Biochemist: The target is a type II toxin-antitoxin system PemK/MazF family toxin from Lactobacillaceae.

Target sequence: MKIFIANVSFDEQPNTTKRRPALVVAYNNQYVTAFKITSKFGSKSRSIQSTYFPILEWKKAGLYKASYVDTHKLYQISANAVFKRPPIGELTSNDVARLKLFIQKPTNISDES

Starting binder: MSERLRELFGKLEFMEALLRFARRLVEEEGRYMSEEERREAEEFYRKVARVVEEIIAEIRRLQ

Here is the predicted structure of the unmutated complex.
């Protein structure tokens, strides 16, 4: 799973974009499907915060600080726009395995107060 | 099996697991989310489902 820098719109301000790391999970000739990578998850509910996967080997993946994969939203971005530049990195095989386990586990969100 | 088909089957496996995850968020945890967060979780589910269908269709075109 490769990491690219991509322009993504803000959910609250769709006319505003910001360049940020994106984890590409699927693509075709037209679209890249990706998760947002972020170092923060602000004022989201505990249910949504529990969908943020911590990248363990973020430095080896090409990130400059500890970061999370936001697994509760998918972004579809023009393949041409994303693939104009090389990837900044790639998740390690260890973190890929951890991510697969993360999305397969039952959440304990109902156990949070 | 071509390298493309192998890649597509790997992506399908991941996206199908993600679809089950998205379904759990909507059906089991939605009561603990804000209304906006519930709408986002439902949209996420629909997007994942669409991507799964697109990958399956591509695999069928190559077989």
């Amino acid at each position: 799973m490769k990491i690219f820098i991509a322009n993504v719109s803000f959910d609250e301000q769709p006319n505003t974009t910001k360049r940020r790391p994106a984890l590409v999970v699927a693509y075709n000739n037209q679209y890249v499907t990706a998760f947002k990578i972020t170092s923060k998850f602000g004022s989201k509910s505990r249910s949504i915060q529990s969908t943020y996967f911590p990248i363990l080997e973020w430095k080896k993946a090409g990130l400059y600080k500890a970061s999370y994969v936001d697994t509760h939203k998918l972004y579809q971005i023009s393949a041409n726009a994303v693939f104009k530049r090389p990837p900044i990195g790639e998740l390690t095989s260890n973190d890929v395995a951890r991510l697969k386990l993360f999305i397969q586990k039952p959440t304990n969100i109902s156990d949070e107060s | 099996m071509s390298e493309r088909l192998r890649e597509l089957f790997g992506k399908l496996e991941f996206m199908e697991a993600l679809l089950r995850f998205a379904r759990r968020l909507v059906e089991e945890e939605g009561r603990y989310m804000s209304e906006e967060e519930r709408r986002e979780a439902e949209e996420f589910y629909r997007k994942v489902a669409r991507v799964v269908e697109e990958i399956i269709a591509e695999i069928r075109r190559l077989q």

Structural biologist: All structures and binding effects here are computed predictions, not measurements.

Biochemist: The first step mutates the binder to F14M/Y32Q. In helix 1, F14 packs against target M1, V25, F35, L99, K100 and I103, while Y32 grazes S45 and S47. Is binding lost?

Structural biologist: Yes, predicted binding declines sharply, with no reliable pose. That greasy patch probably prefers a broad ring to flexible methionine, though Y32Q could contribute.

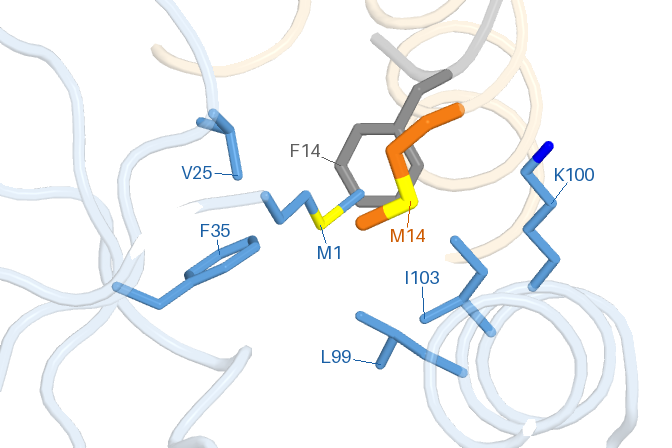
F14M beside target V25, F35 and I103, with the old side chain gray, the new orange and target residues blue. Only one of the repeated predictions is pictured each time, with dashes for its possible hydrogen bonds; only those that persist from model to model count as bonds in the text.

Biochemist: A17, also in helix 1, rests on target I103. Would F14V/A17P lose grip?

Structural biologist: Yes, its modelled grip loosens greatly, and its placement is uncertain. Valine likely underfills the patch, and proline disrupts helices.

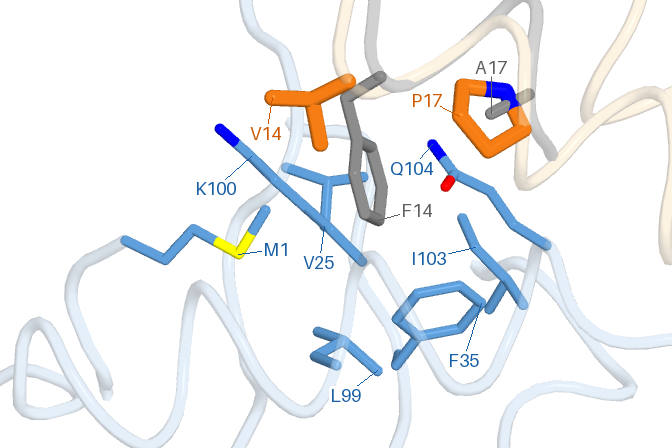
F14V/A17P overlaid on the reference pose, near target F35 and I103.

Biochemist: In helix 2, E40 brushes target D11, H72 and K73, and V51 brushes A26, T33 and Q76. Briefly: E40R/V51A and binding?

Structural biologist: Predicted to impair it severely, leaving no dependable pose. Such light contacts don't explain that.

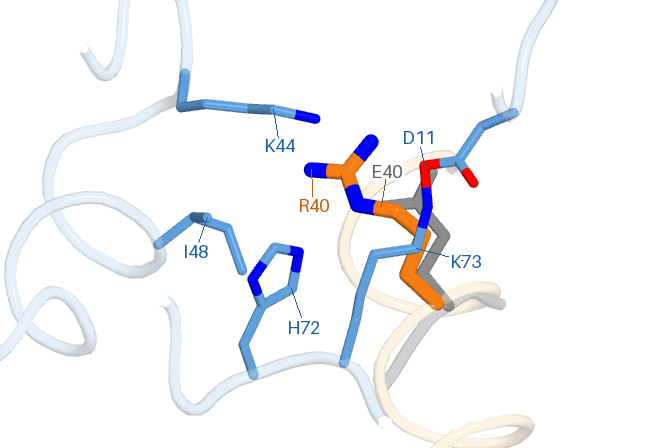
E40R overlaid on the reference pose, near target D11, H72 and K73.

Biochemist: E7, in helix 1, hydrogen-bonds to target Y27. If the reference acquires E7R/E40S, which way does binding move?

Structural biologist: Downward, the prediction says. R7 finds no lasting partner and S40 only skims target K73. Replacing two acids may suit this surface poorly.

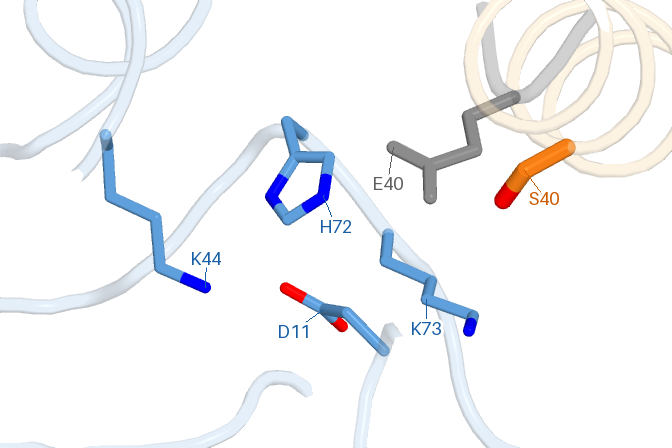
E40S near target H72 and K73.

Biochemist: M15, in helix 1, lies against target V25. How does E7D/M15L alter recognition?

Structural biologist: Predicted recognition improves, making this the reference. Yet D7 loses the bond to target Y27 and L15 only grazes V25 and A26, so the contacts don't explain the gain.

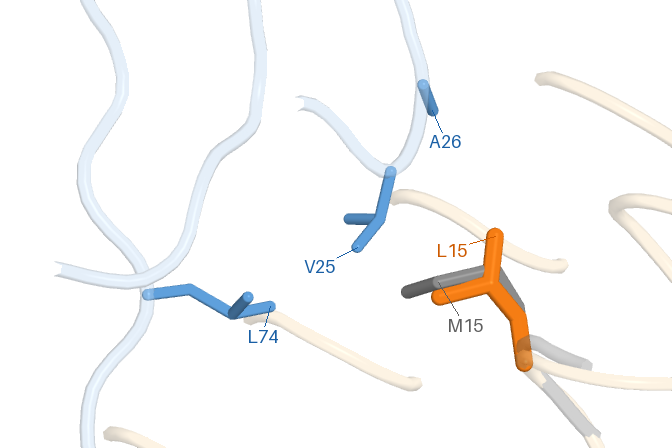
M15L near target V25 and A26.

Biochemist: E29, in helix 1, bonds to target S47 and packs on N108; E40 now just brushes H72. Does E29R/E40L bind better?

Structural biologist: No, far worse in the model. R29 bonds to target S47 and T107, and L40 skims K73. But binder M33 loses target S47, and binder E37 loses I48 and the S45 backbone, which may outweigh the new bond.

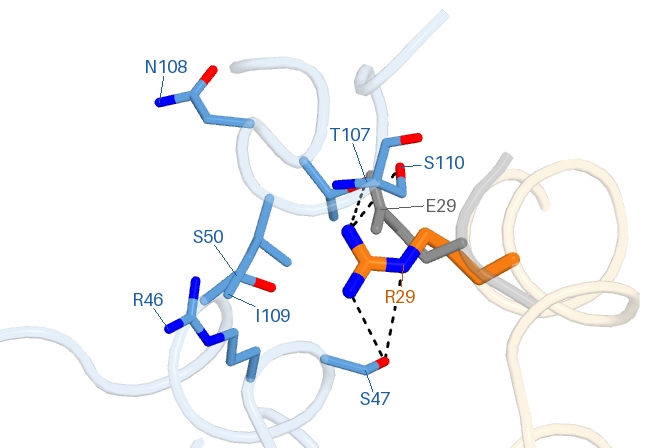
E29R near target S47, T107 and N108.

Biochemist: Now K11I/F14H/E37A/F44V. Besides F14's patch, K11 meets target A26, E37 bonds to S45, and F44, in helix 2, covers T71 through L74. Is binding lost?

Structural biologist: Yes, predicted binding collapses, with no credible pose. Polar histidine probably suits the greasy patch badly, but any of these mutations could matter.

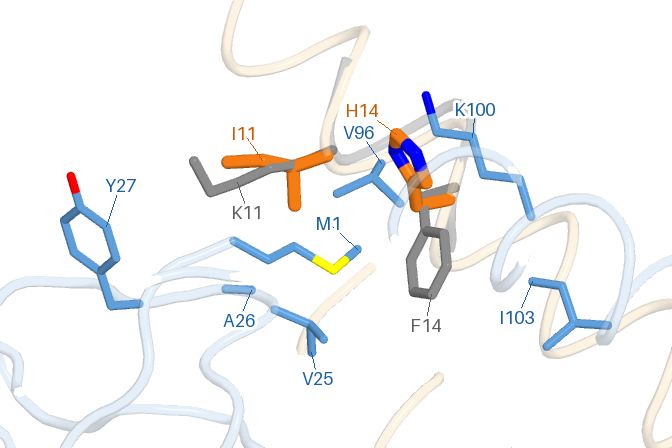
F14H and K11I overlaid on the reference pose, near target V25, A26 and I103.

Biochemist: L25, in helix 1, packs on target T51. Would L25K/Y32F lose grip?

Structural biologist: Yes, the modelled grip loosens. K25 bonds to the target's H72 backbone, F32 loses contact, and binder E13 forms a salt bridge with target K100. Binder K11, F21 and E29 each lose an interaction, which the new polar pairs apparently cannot offset.

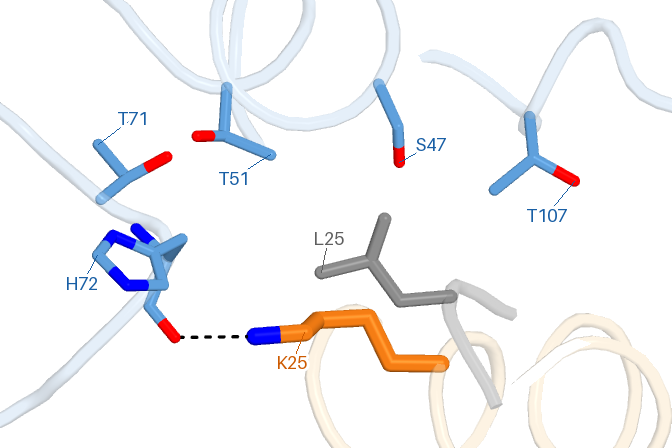
L25K near target T51 and H72.

Biochemist: F21, in helix 1, packs on target T51, T71 and I103; E54, in helix 2, bonds to Y31. Briefly: F21S/E54I?

Structural biologist: Expected to impair binding heavily; no pose is trustworthy. Serine gives up hydrophobic bulk, and isoleucine cannot make that hydrogen bond.

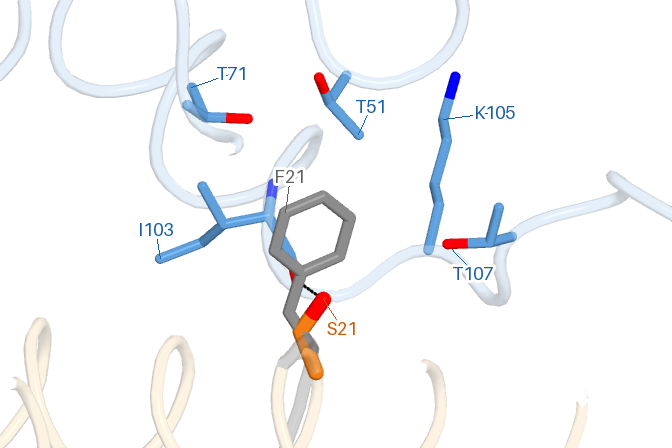
F21S near target T51, T71 and I103.

Biochemist: R24, in helix 1, bonds to the target backbone at I103 and K105. Where would R24P/E54V move binding?

Structural biologist: Steeply downward, by prediction, without a settled pose. Neither replacement keeps its side-chain bonds, and proline may kink the helix.

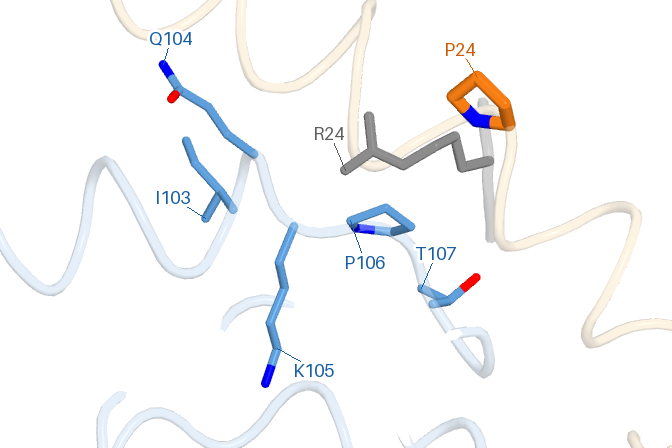
R24P overlaid on the reference pose, near target I103 and K105.

Biochemist: F14I/F21M/R24Q/E54F replaces both rings touching target I103 and both of those polar contacts. How does recognition change?

Structural biologist: Computed recognition worsens greatly, with no convincing placement. Too much probably changes at once, so I can't single out a cause.

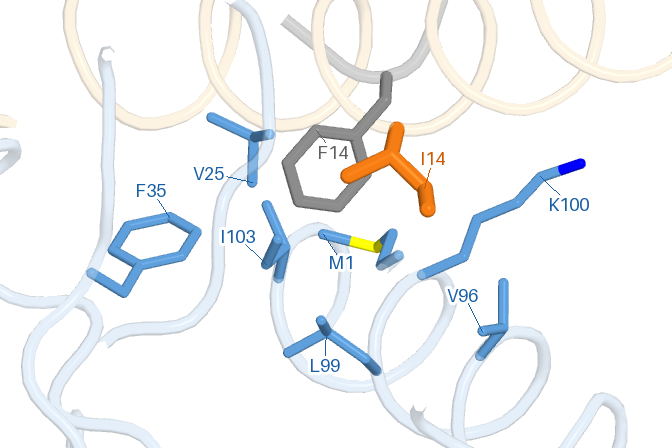
F14I near target V25, F35 and I103.

Biochemist: K11S/F44L changes residues lying on target A26 and T71 through L74. Does it bind better?

Structural biologist: Yes, predicted binding rises greatly, and this becomes the reference. S11 keeps target A26 and bonds to the V25 backbone, while L44 keeps H72 and K73. Binder R4 and D7 now both bond to target Y27. Smaller side chains may let the helices settle closer, though neither mutation is isolated.

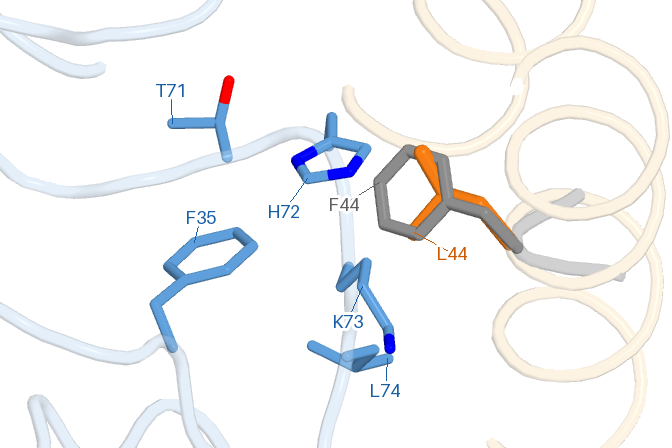
F44L near target H72 and K73.

Biochemist: E3 and R31, in helix 1, have no steady target contact. Is binding lost with E3P/R31P?

Structural biologist: No, it's predicted to be roughly preserved, and the reference stays. Neither proline engages the target, and both lie near helix ends, where proline is often tolerated.

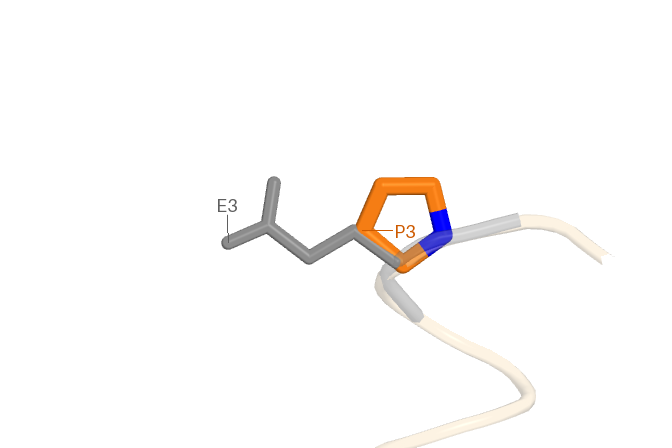
E3P, with no target residue close enough to draw.

Biochemist: In helix 1, R4 packs on target Y27 and bonds to its backbone; E28 has no regular partner. Would R4K/E28K lose grip?

Structural biologist: Yes, its predicted grip loosens. K4 lets go of target Y27, and K28 merely brushes T107. Arginine's flat, hydrogen-bonding tip probably suits that tyrosine better.

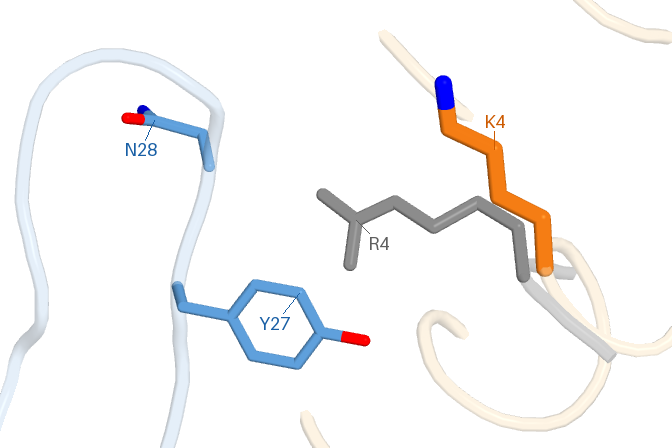
R4K near target Y27 and N28.

Biochemist: Briefly: R4I/V51Q, changing that Y27 partner and the valine grazing target T33?

Structural biologist: Predicted to impair binding badly. Q51 bonds to target T33 and binder F14 regains K100, but I4 loses Y27 and binder E54 loses Y31. Those two tyrosine contacts may be worth more.

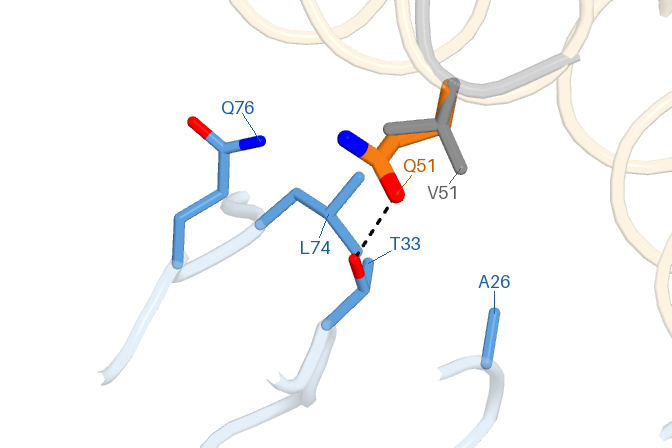
V51Q near target T33 and Q76.

Biochemist: L18, in helix 1, packs on target F35 and I103, and L44 on H72 and K73. Which way would L18F/L44M move binding?

Structural biologist: Far downward in the model, and the pose shifts. F18 reaches target V25, T33, F35 and L74, while M44 only skims L74 through Q76. Despite gains at target K100 and Q104, binder S11 loses its contacts and F14 leaves target F35. The larger ring may wedge the helix aside.

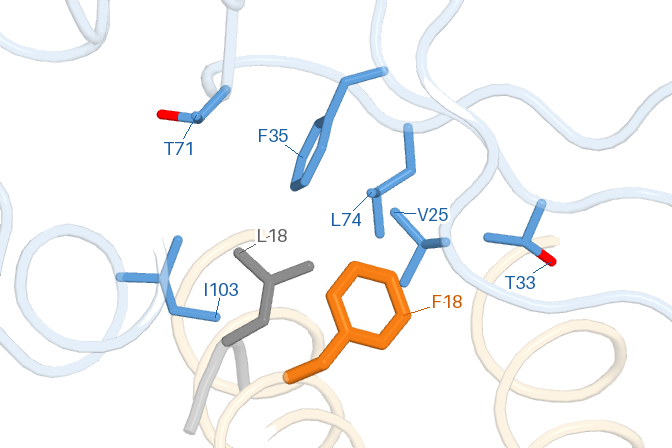
L18F near target V25, F35 and L74.

Biochemist: Next is E3P/F21L/V48T/V52I. F21 lies on target T51 and I103, V48 in helix 2 grazes L74, and E3 and V52 lack steady contacts. How does recognition change?

Structural biologist: Predicted recognition improves, so these mutations are kept. L21 packs on target I103 and T107, T48 still grazes L74, and P3 and I52 stay clear. Leucine may fit better, but shares the credit.

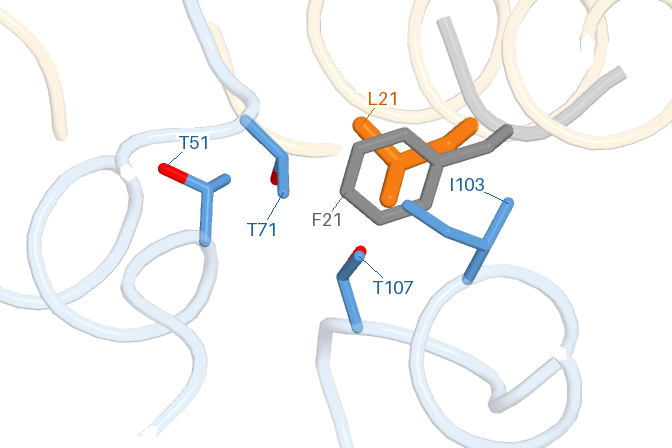
F21L near target T51, I103 and T107.

Biochemist: Which design comes out best?

Structural biologist: This one, combining E7D/M15L, K11S/F44L and E3P/F21L/V48T/V52I. It has a confidently modelled interface and is predicted to bind far better than the start.

Final binder: MSPRLRDLFGSLEFLEALLRLARRLVEEEGRYMSEEERREAEELYRKTARVIEEIIAEIRRLQ

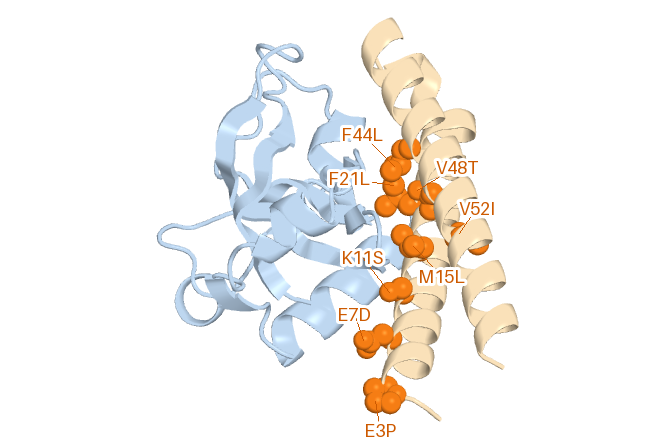
The final complex, target pale blue and binder pale orange, with side chains differing from the start as orange spheres.

Biochemist: What does this target want from a binder?

Structural biologist: The predictions favor a hydrophobic stripe on helix 1: aromatic F14 against target V25, F35 and I103, with small A17 and leucines at 18, 21 and 25. On helix 2, they favor leucine at 44 against target H72 through L74.

Polar contacts surround that core. Binder R4 and D7 hold target Y27, small S11 meets the V25 backbone, and R24 meets the I103 and K105 backbone. Binder acids E29, E37, E40 and E54 bond to target S47, S45, H72 and Y31, respectively.

The predictions disfavor replacing F14, R4 or those acids, enlarging L18, putting lysine at 25, or placing proline mid-helix. Since mutations always came in groups, each single-position preference remains an inference.